# A nanobody on the helices of an NHLP leader peptide family protein

The surface this nanobody covers is largely helical, with a hydrophobic patch bordered by charged side chains. It belongs to an NHLP leader peptide family natural product from a Nitrospinota bacterium. Nothing here is measured: all structures and effects on binding are a model's predictions.

Target: MDETKKVELDAKWKKVAVQAVTSEEFKRRLVDDPITVLGQHGLTVPEKTEVKILSGKDFKIQLPPNPPPELEKVANWWQRRLDMIREFGKEEKVGPNSVIPEADEGV

Starting nanobody: EVQLVESGGGLVQTGDSLRLSCAASGSISDVLFMAWFRQAPGKQRELVARVVINGRIFYADFAKVRFTISRDTAKQTVYLQMSSLRPEDTAVYYCAVATVDDRYWGQGTQVTVSS

Computed backbone of the complex, before any changes:
Amino acid sequence: MDETKKVELDAKWKKVAVQAVTSEEFKRRLVDDPITVLGQHGLTVPEKTEVKILSGKDFKIQLPPNPPPELEKVANWWQRRLDMIREFGKEEKVGPNSVIPEADEGV
Amino acid sequence: EVQLVESGGGLVQTGDSLRLSCAASGSISDVLFMAWFRQAPGKQRELVARVVINGRIFYADFAKVRFTISRDTAKQTVYLQMSSLRPEDTAVYYCAVATVDDRYWGQGTQVTVSS
Repeated sequence: MDETKKVELDAKWKKVAVQAVTSEEFKRRLVDDPITVLGQHGLTVPEKTEVKILSGKDFKIQLPPNPPPELEKVANWWQRRLDMIREFGKEEKVGPNSVIPEADEGV
Repeated sequence: EVQLVESGGGLVQTGDSLRLSCAASGSISDVLFMAWFRQAPGKQRELVARVVINGRIFYADFAKVRFTISRDTAKQTVYLQMSSLRPEDTAVYYCAVATVDDRYWGQGTQVTVSS
């Protein structure tokens, strides 16, 4: 992955990730439909790839046969971020977090 | 490479207090949150408390009154002050740090609360 493209992707992802940990409503939307929410933040899956949705919101990036190395690097970057989003959803389900967002800390 | 090291666990009696610490080795950038989780035998790991990058703190219901999370950003350290401990608080307590790129876990520290 060329360094300029990685910097652009990382900057967009950082904004999404910060919103996901600061807003429970945003996190819920992101976990429920990551492709749409990421797209609203300028993050669209690479051309020549497809998204396969496995059971339980498990999003997989499919590469074409014999993919160029650059496409493979971008797809791996995407796959890691989709996996991180799925991890956020698991944390929400494990804890009784519905009360915590209502505990106003002055925000 | 970052390693998280928990300390402060042990065997205590009902009603006691305990302070857990978790220090990061190496520099961590782009932190999203620091947190404590716990896992009792035969149960799923559960959130105890989380402090996010904007300073907001989230507690699980069981922790909201009796536990306090805090951080020392200069030392890259997160603390969990536990008060009025009960036998049901017995668990392995794990420190976690999430960044924009990855998530780090400590090895865990055992807290055992006897009757």

Numbering runs sequentially along each chain, without an antibody scheme. Of the nanobody's three binding loops, CDR1 starts out against target Lys14, Ala17, Val18 and Val21, CDR2 against Val21 and Thr22, and CDR3 against Trp13, Lys14, Arg80, Arg81 and Glu91. Every replacement is in the nanobody, and each mutant is compared with the template, the best design so far.

## CDR3 and the neighboring loops

Would Ile57Glu, Phe58Tyr and Ala98Leu help or hurt the interaction? Help, by prediction, and this mutant becomes the template. In CDR3, Ala98 has no steady partner, whereas the longer Leu98 reaches target Phe88. In CDR2, position 57 gives up a faint touch on target Ile100, and 58 trades packing on target Pro101 for a graze of Thr22. The new hydrophobic contact is a plausible cause, but three residues change and the pose shifts.

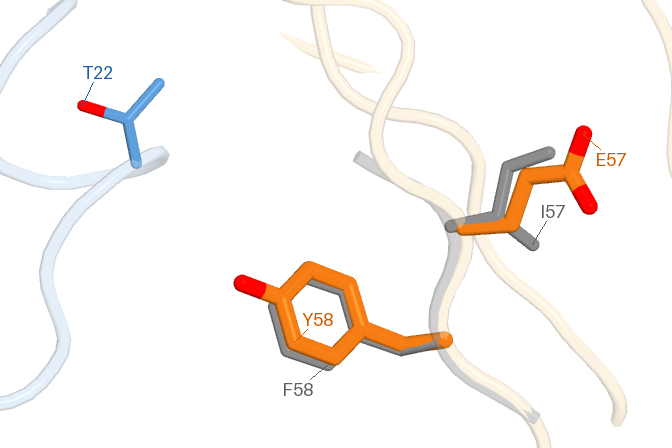
Phe58Tyr and Ile57Glu near target Thr22, the old binder laid onto the new pose, with old side chains gray, new ones orange and target residues blue. In every panel, a dashed line is a polar contact in that particular model; a bond that most other predictions lack is treated as absent in the text.

Up, down or flat: where do Thr99Pro and Asp101Glu take predicted binding? Far down, with no reliable pose. In the template, Thr99 brushes target Met84 and Asp101 forms a salt bridge with target Arg81. Proline may constrain CDR3, or the longer glutamate may misplace the charge.

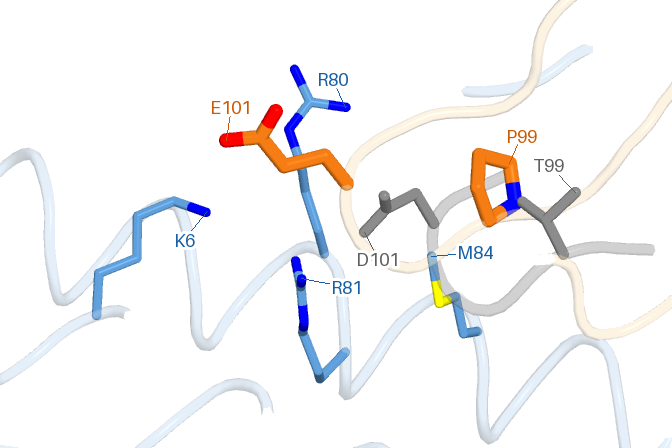
Asp101Glu and Thr99Pro with target Lys6, Arg80, Arg81 and Met84.

True or false: the mutant with Leu32Phe, Ile53Thr and Asp101Gly is predicted to bind less tightly than the template. True, far less, and it finds no convincing placement. Leu32 normally lies against target Ala17, Val18 and Val21, and Ile53 against Val18. Both hydrophobic side chains change just as the acid facing target Arg81 disappears, so the blame cannot be assigned.

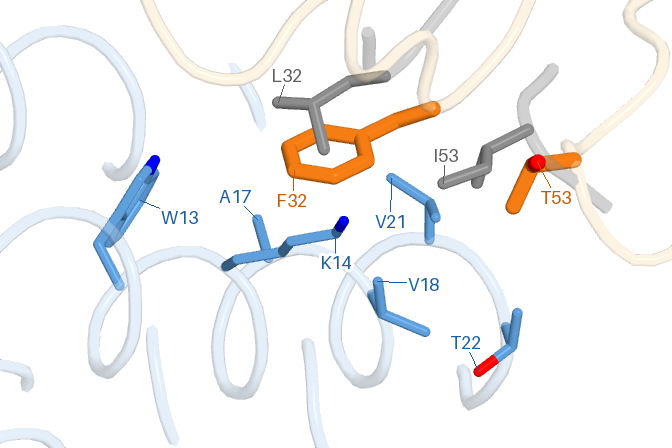
Leu32Phe and Ile53Thr beside target Ala17, Val18 and Val21.

Would Val52Ile, Asn54Asp and Arg103Lys hurt how the nanobody sticks? No, likely no real effect. Ile52 only skims target Val21 and Thr22, Asp54 keeps the contact with Thr22, and Lys103 loses arginine's salt bridge to target Glu91. In the shifted pose, nanobody Arg56 gains a hydrogen bond to the Thr22 backbone, which may compensate. The template stays.

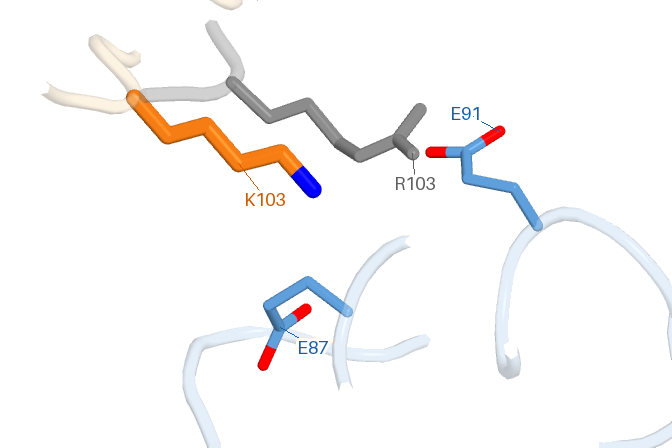
Arg103Lys near target Glu87 and Glu91.

What do Leu98Phe and Asp101Asn mean for target engagement? Probably weaker engagement. Phe98 merely grazes target Glu87 and Phe88, where leucine sits snugly on Phe88. Asn101 hydrogen-bonds to target Arg81 and the Arg80 backbone but has no charge for a salt bridge. As the pose moves, nanobody Arg103 also loses its bridge to Glu91.

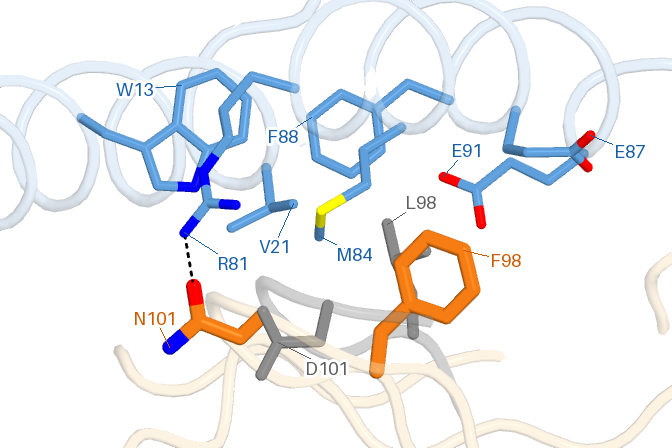
Asp101Asn and Leu98Phe with target Arg81, Glu87, Phe88 and Glu91.

## The patch around target Val21

Would Leu32Ser with Leu98Phe help or hurt? Hurt badly, according to the prediction, which yields no dependable pose. Serine is small and polar, presumably a poor substitute for leucine against target Ala17, Val18 and Val21. The leucine resting on target Phe88 goes too, so two hydrophobic contacts are disturbed at once.

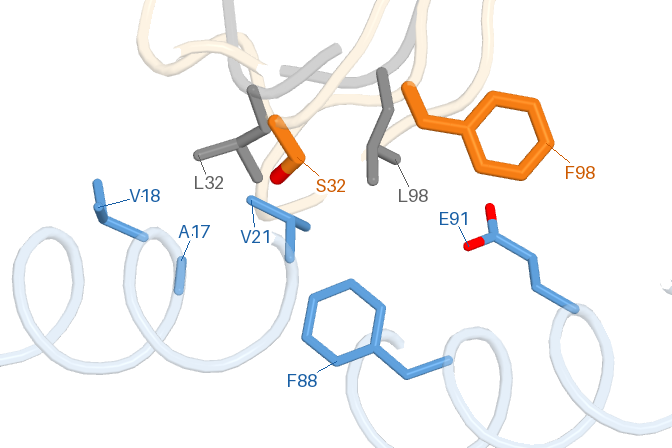
Leu32Ser and Leu98Phe, laid onto the earlier pose, with target Ala17, Val18, Val21 and Phe88.

Is computed binding up, down or flat with Phe33Tyr and Val52Tyr? Flat, so neither is kept. The new hydroxyl at 33 hydrogen-bonds to target Glu91, but in the shifted pose its ring no longer packs against Val21. Tyr52 contacts Val21 as valine does. A polar gain may be offsetting a packing loss.

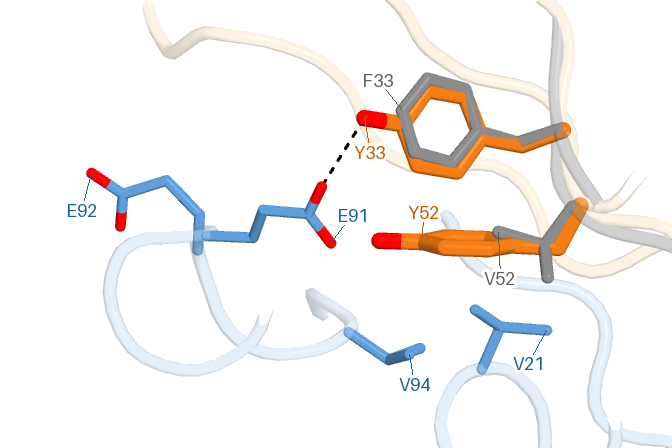
Phe33Tyr and Val52Tyr near target Val21 and Glu91, the old binder laid onto the new pose.

True or false: Leu32Phe, Arg50His and Ile53Phe lower the predicted affinity. True, sharply, and no trustworthy pose emerges. Histidine should ease the like-charge encounter between nanobody Arg50 and target Lys27, but the other replacements bring two bulky rings to positions facing target Val18. Crowding is a reasonable guess.

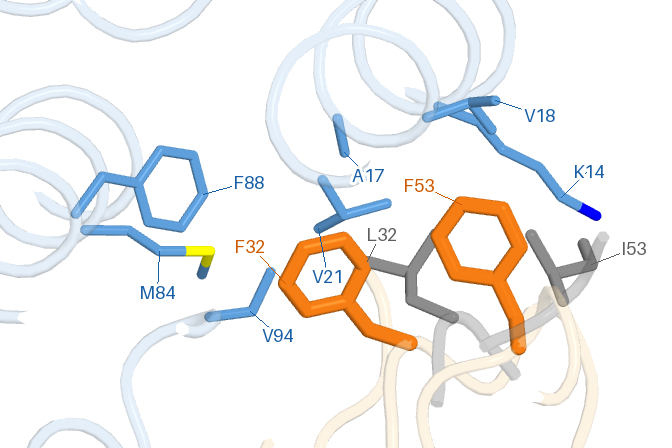
Leu32Phe and Ile53Phe with target Ala17, Val18 and Val21.

Would Phe33Tyr, Val52Ile and Asp102Gly hurt the nanobody's grip? No, they should actually help, and all three enter the template. This time Tyr33 hydrogen-bonds to target Glu91 while staying on Val21. Ile52 moves over to target Thr22, which nanobody Asn54 leaves. Position 102 only brushes target Met84 before and after, though glycine may let CDR3 settle differently. Tyr33 and Ile52 have each appeared in a neutral mutant, so the gain could come from their pairing or from the glycine.

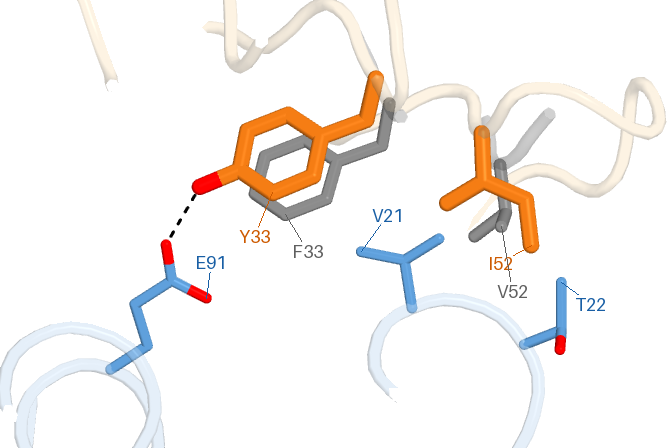
Phe33Tyr and Val52Ile with target Val21, Thr22 and Glu91.

What follows for engagement from Ile28Leu, Ile52Tyr and Leu98Ala? Probably much weaker engagement. Position 28 has no steady contact either way. Tyr52 switches from target Thr22 to Val21, Ala98 falls short of target Phe88, and nanobody Tyr33 loses its hydrogen bond to Glu91. Since Tyr52 is tolerated in an earlier mutant, the shortened side chain at 98 is the likelier culprit.

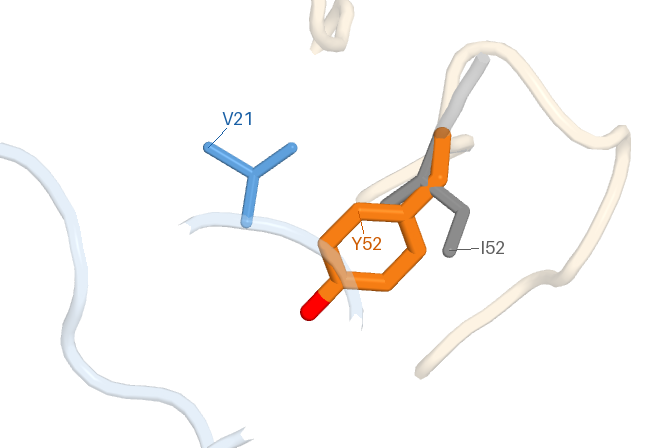
Ile52Tyr beside target Val21, the old binder laid onto the new pose.

Do Asp30Glu, Ile53Pro and Arg56Gln help or hurt? Hurt, the model says. The longer Glu30 fails to keep aspartate's salt bridge to target Lys14, while Pro53 and Gln56 give up light contacts around target Thr22. Nanobody Arg50 gains packing and a backbone hydrogen bond at Val21, but Leu32 slips off Val18 and Val21, apparently a poor exchange.

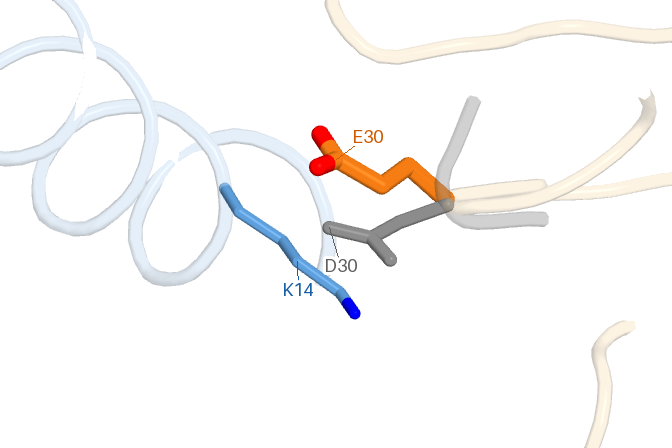
Asp30Glu beside target Lys14.

Up, down or flat for Tyr33Phe with Ile52Trp? Far down, in the prediction. Phe33 lacks the hydroxyl that bonds to target Glu91 and loses steady contact altogether. Trp52 leaves Thr22 and takes over Val21 and Glu91. Earlier templates do have Phe33 on Val21, which suggests that the large tryptophan displaces it.

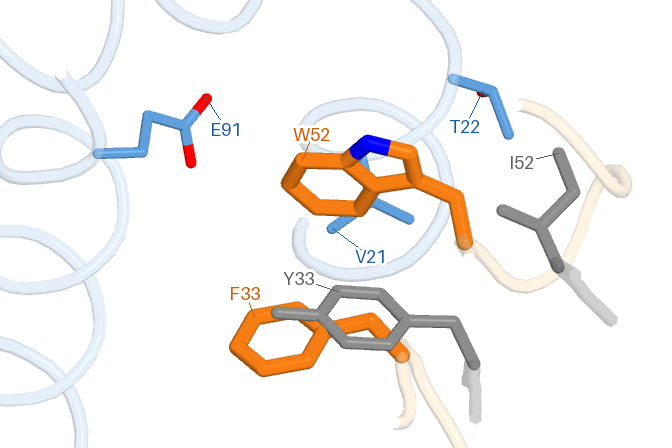
Ile52Trp and Tyr33Phe with target Val21, Thr22 and Glu91.

## Contacts across both target helices

True or false: Leu32Val with Arg103Lys is expected to bind less tightly than the template. False; it is predicted to bind more tightly and becomes the template. Val32 keeps target Ala17 and Val18 but releases Val21. Lys103 gives up salt bridges to target Glu87 and Glu91, nanobody Asp30 loses its bridge to Lys14, and Asp101 approaches the like-charged target Asp10. In return, nanobody Val100 gains packing on target Trp13 and a backbone hydrogen bond with Arg81, and Arg50 moves away from Lys27. The smaller valine may let CDR3 seat better, though neither replacement is tested alone.

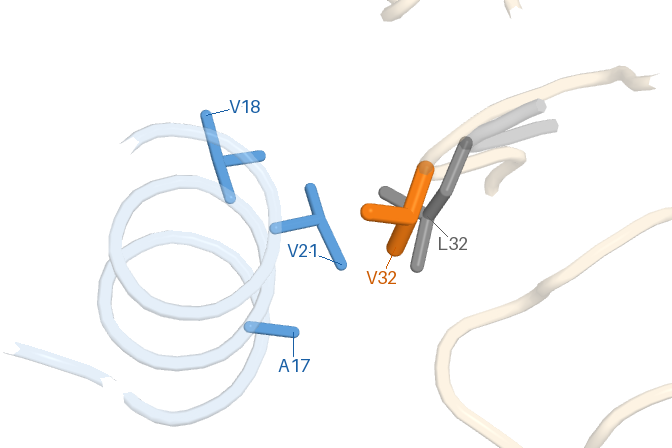
Leu32Val with target Ala17, Val18 and Val21.

Would Ile52Val, Leu98Arg and Asp101Gly hurt adhesion to the target? Yes, they are predicted to hurt greatly. Arg98 stays on target Phe88 and adds salt bridges to Glu87 and Glu91. However, Val52 loses target Thr22, and Gly101 loses both the bridge to Arg81 and the backbone hydrogen bond with Arg80. The new ion pairs do not appear to cover those losses.

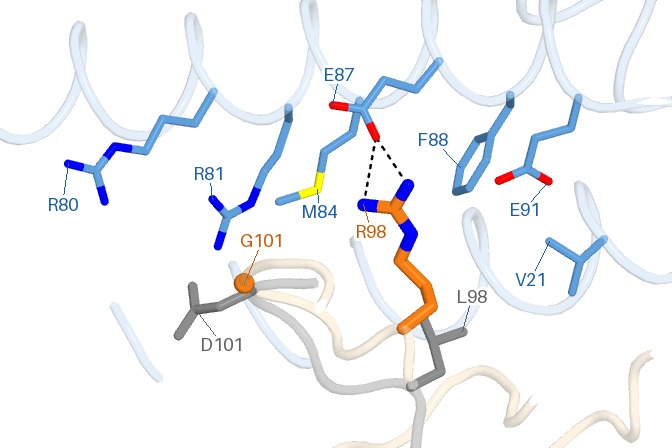
Leu98Arg and Asp101Gly with target Arg80, Arg81, Glu87, Phe88 and Glu91.

What should Val32Leu, Tyr33Phe and Gly102Asp do to engagement? Probably weaken it. These returns to starting residues produce a different pose, in which Leu32 regains target Val21, Asp102 pairs with target Arg80, and Phe33 keeps only a slight hold on Val21. The contacts alone do not clearly explain the decline.

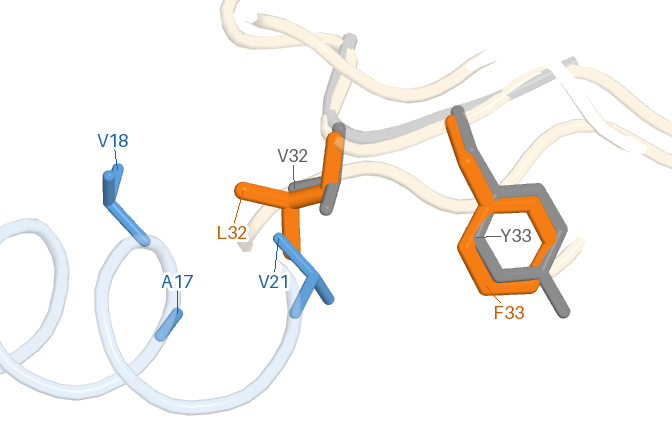
Val32Leu and Tyr33Phe with target Ala17, Val18 and Val21, the old binder laid onto the new pose.

Would Tyr33Asp, Asp101Arg and Tyr104Arg help or hurt? They are expected to hurt severely. Asp33 places a charge on hydrophobic target Val21. Arg101 abandons target Arg80 and Arg81 and ends up near another positive residue, target Lys6. Arg104 finds target Pro101 and Glu102 in the shifted pose, but that seems too little to offset two chemical mismatches.

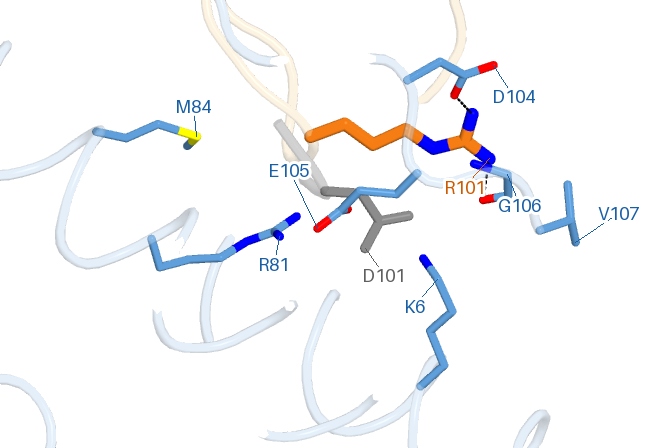
Asp101Arg with target Lys6, Arg81 and Met84.

Does predicted binding go up, down or stay flat with Ile52Leu, Arg56Ala and Tyr58Asp? Far down. Leu52 preserves the contacts with target Val21 and Thr22, but Ala56 no longer reaches Thr22 and Asp58 loses tyrosine's packing on target Val99. Stripping these two large side chains from CDR2 is the probable cost.

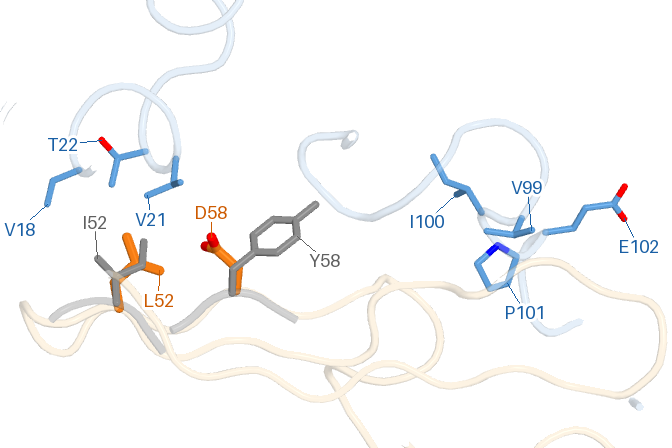
Tyr58Asp and Ile52Leu with target Val21, Thr22 and Val99.

True or false: Arg56Ser, Leu98Trp and Gly102Asn weaken modelled binding. True, by a wide margin. Ser56 loses target Thr22, Trp98 still meets Phe88, and Asn102 only grazes target Arg80 and Met84. The nanobody adopts a different pose, perhaps to accommodate the tryptophan, so the template stands.

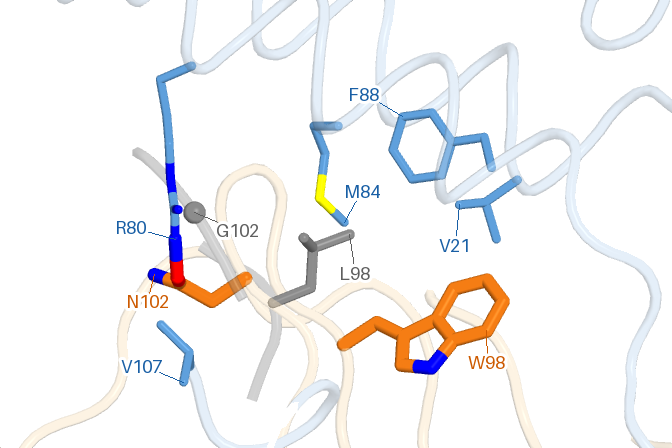
Leu98Trp and Gly102Asn with target Arg80, Met84 and Phe88.

## What this surface wants

The best design is the template that acquires Leu32Val and Arg103Lys, on top of Phe33Tyr, Val52Ile, Ile57Glu, Phe58Tyr, Ala98Leu and Asp102Gly. It is predicted to bind far better than the starting nanobody, through a confidently modelled interface.

Final nanobody: EVQLVESGGGLVQTGDSLRLSCAASGSISDVVYMAWFRQAPGKQRELVARVIINGREYYADFAKVRFTISRDTAKQTVYLQMSSLRPEDTAVYYCAVLTVDGKYWGQGTQVTVSS

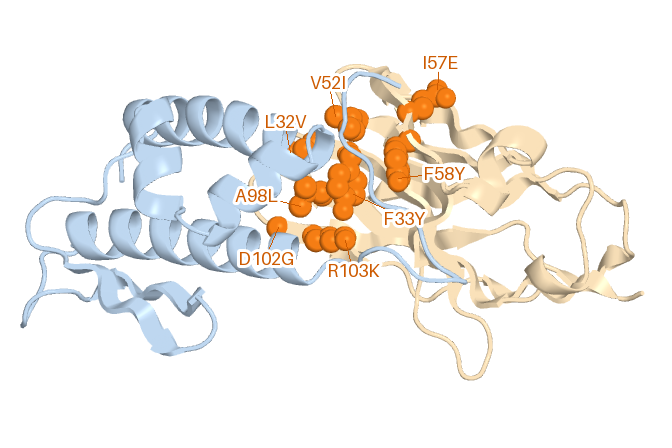
The whole final complex, target pale blue and nanobody pale orange, with side chains that differ from the start as orange spheres.

Because replacements always come in groups, single-position preferences are inferences. The predictions favor moderately sized aliphatic side chains on the hydrophobic surfaces: nanobody Val32 on target Ala17 and Val18, Ile52 on Val21 and Thr22, Leu98 on Phe88, and Val100 on Trp13 and Lys14. They also favor Tyr33 on target Val21, the long Arg56 on Thr22, Tyr58 on Val99, and glycine at nanobody position 102.

The best-supported charged contact is nanobody Asp101 with target Arg81, since every mutant replacing that aspartate scores as a weaker predicted binder. Salt bridges to target Glu87 and Glu91 appear dispensable. The predictions argue against phenylalanine or serine at 32, aspartate at 33, tryptophan at 52, short side chains at 56 and 58, and alanine, arginine or an aromatic ring at 98.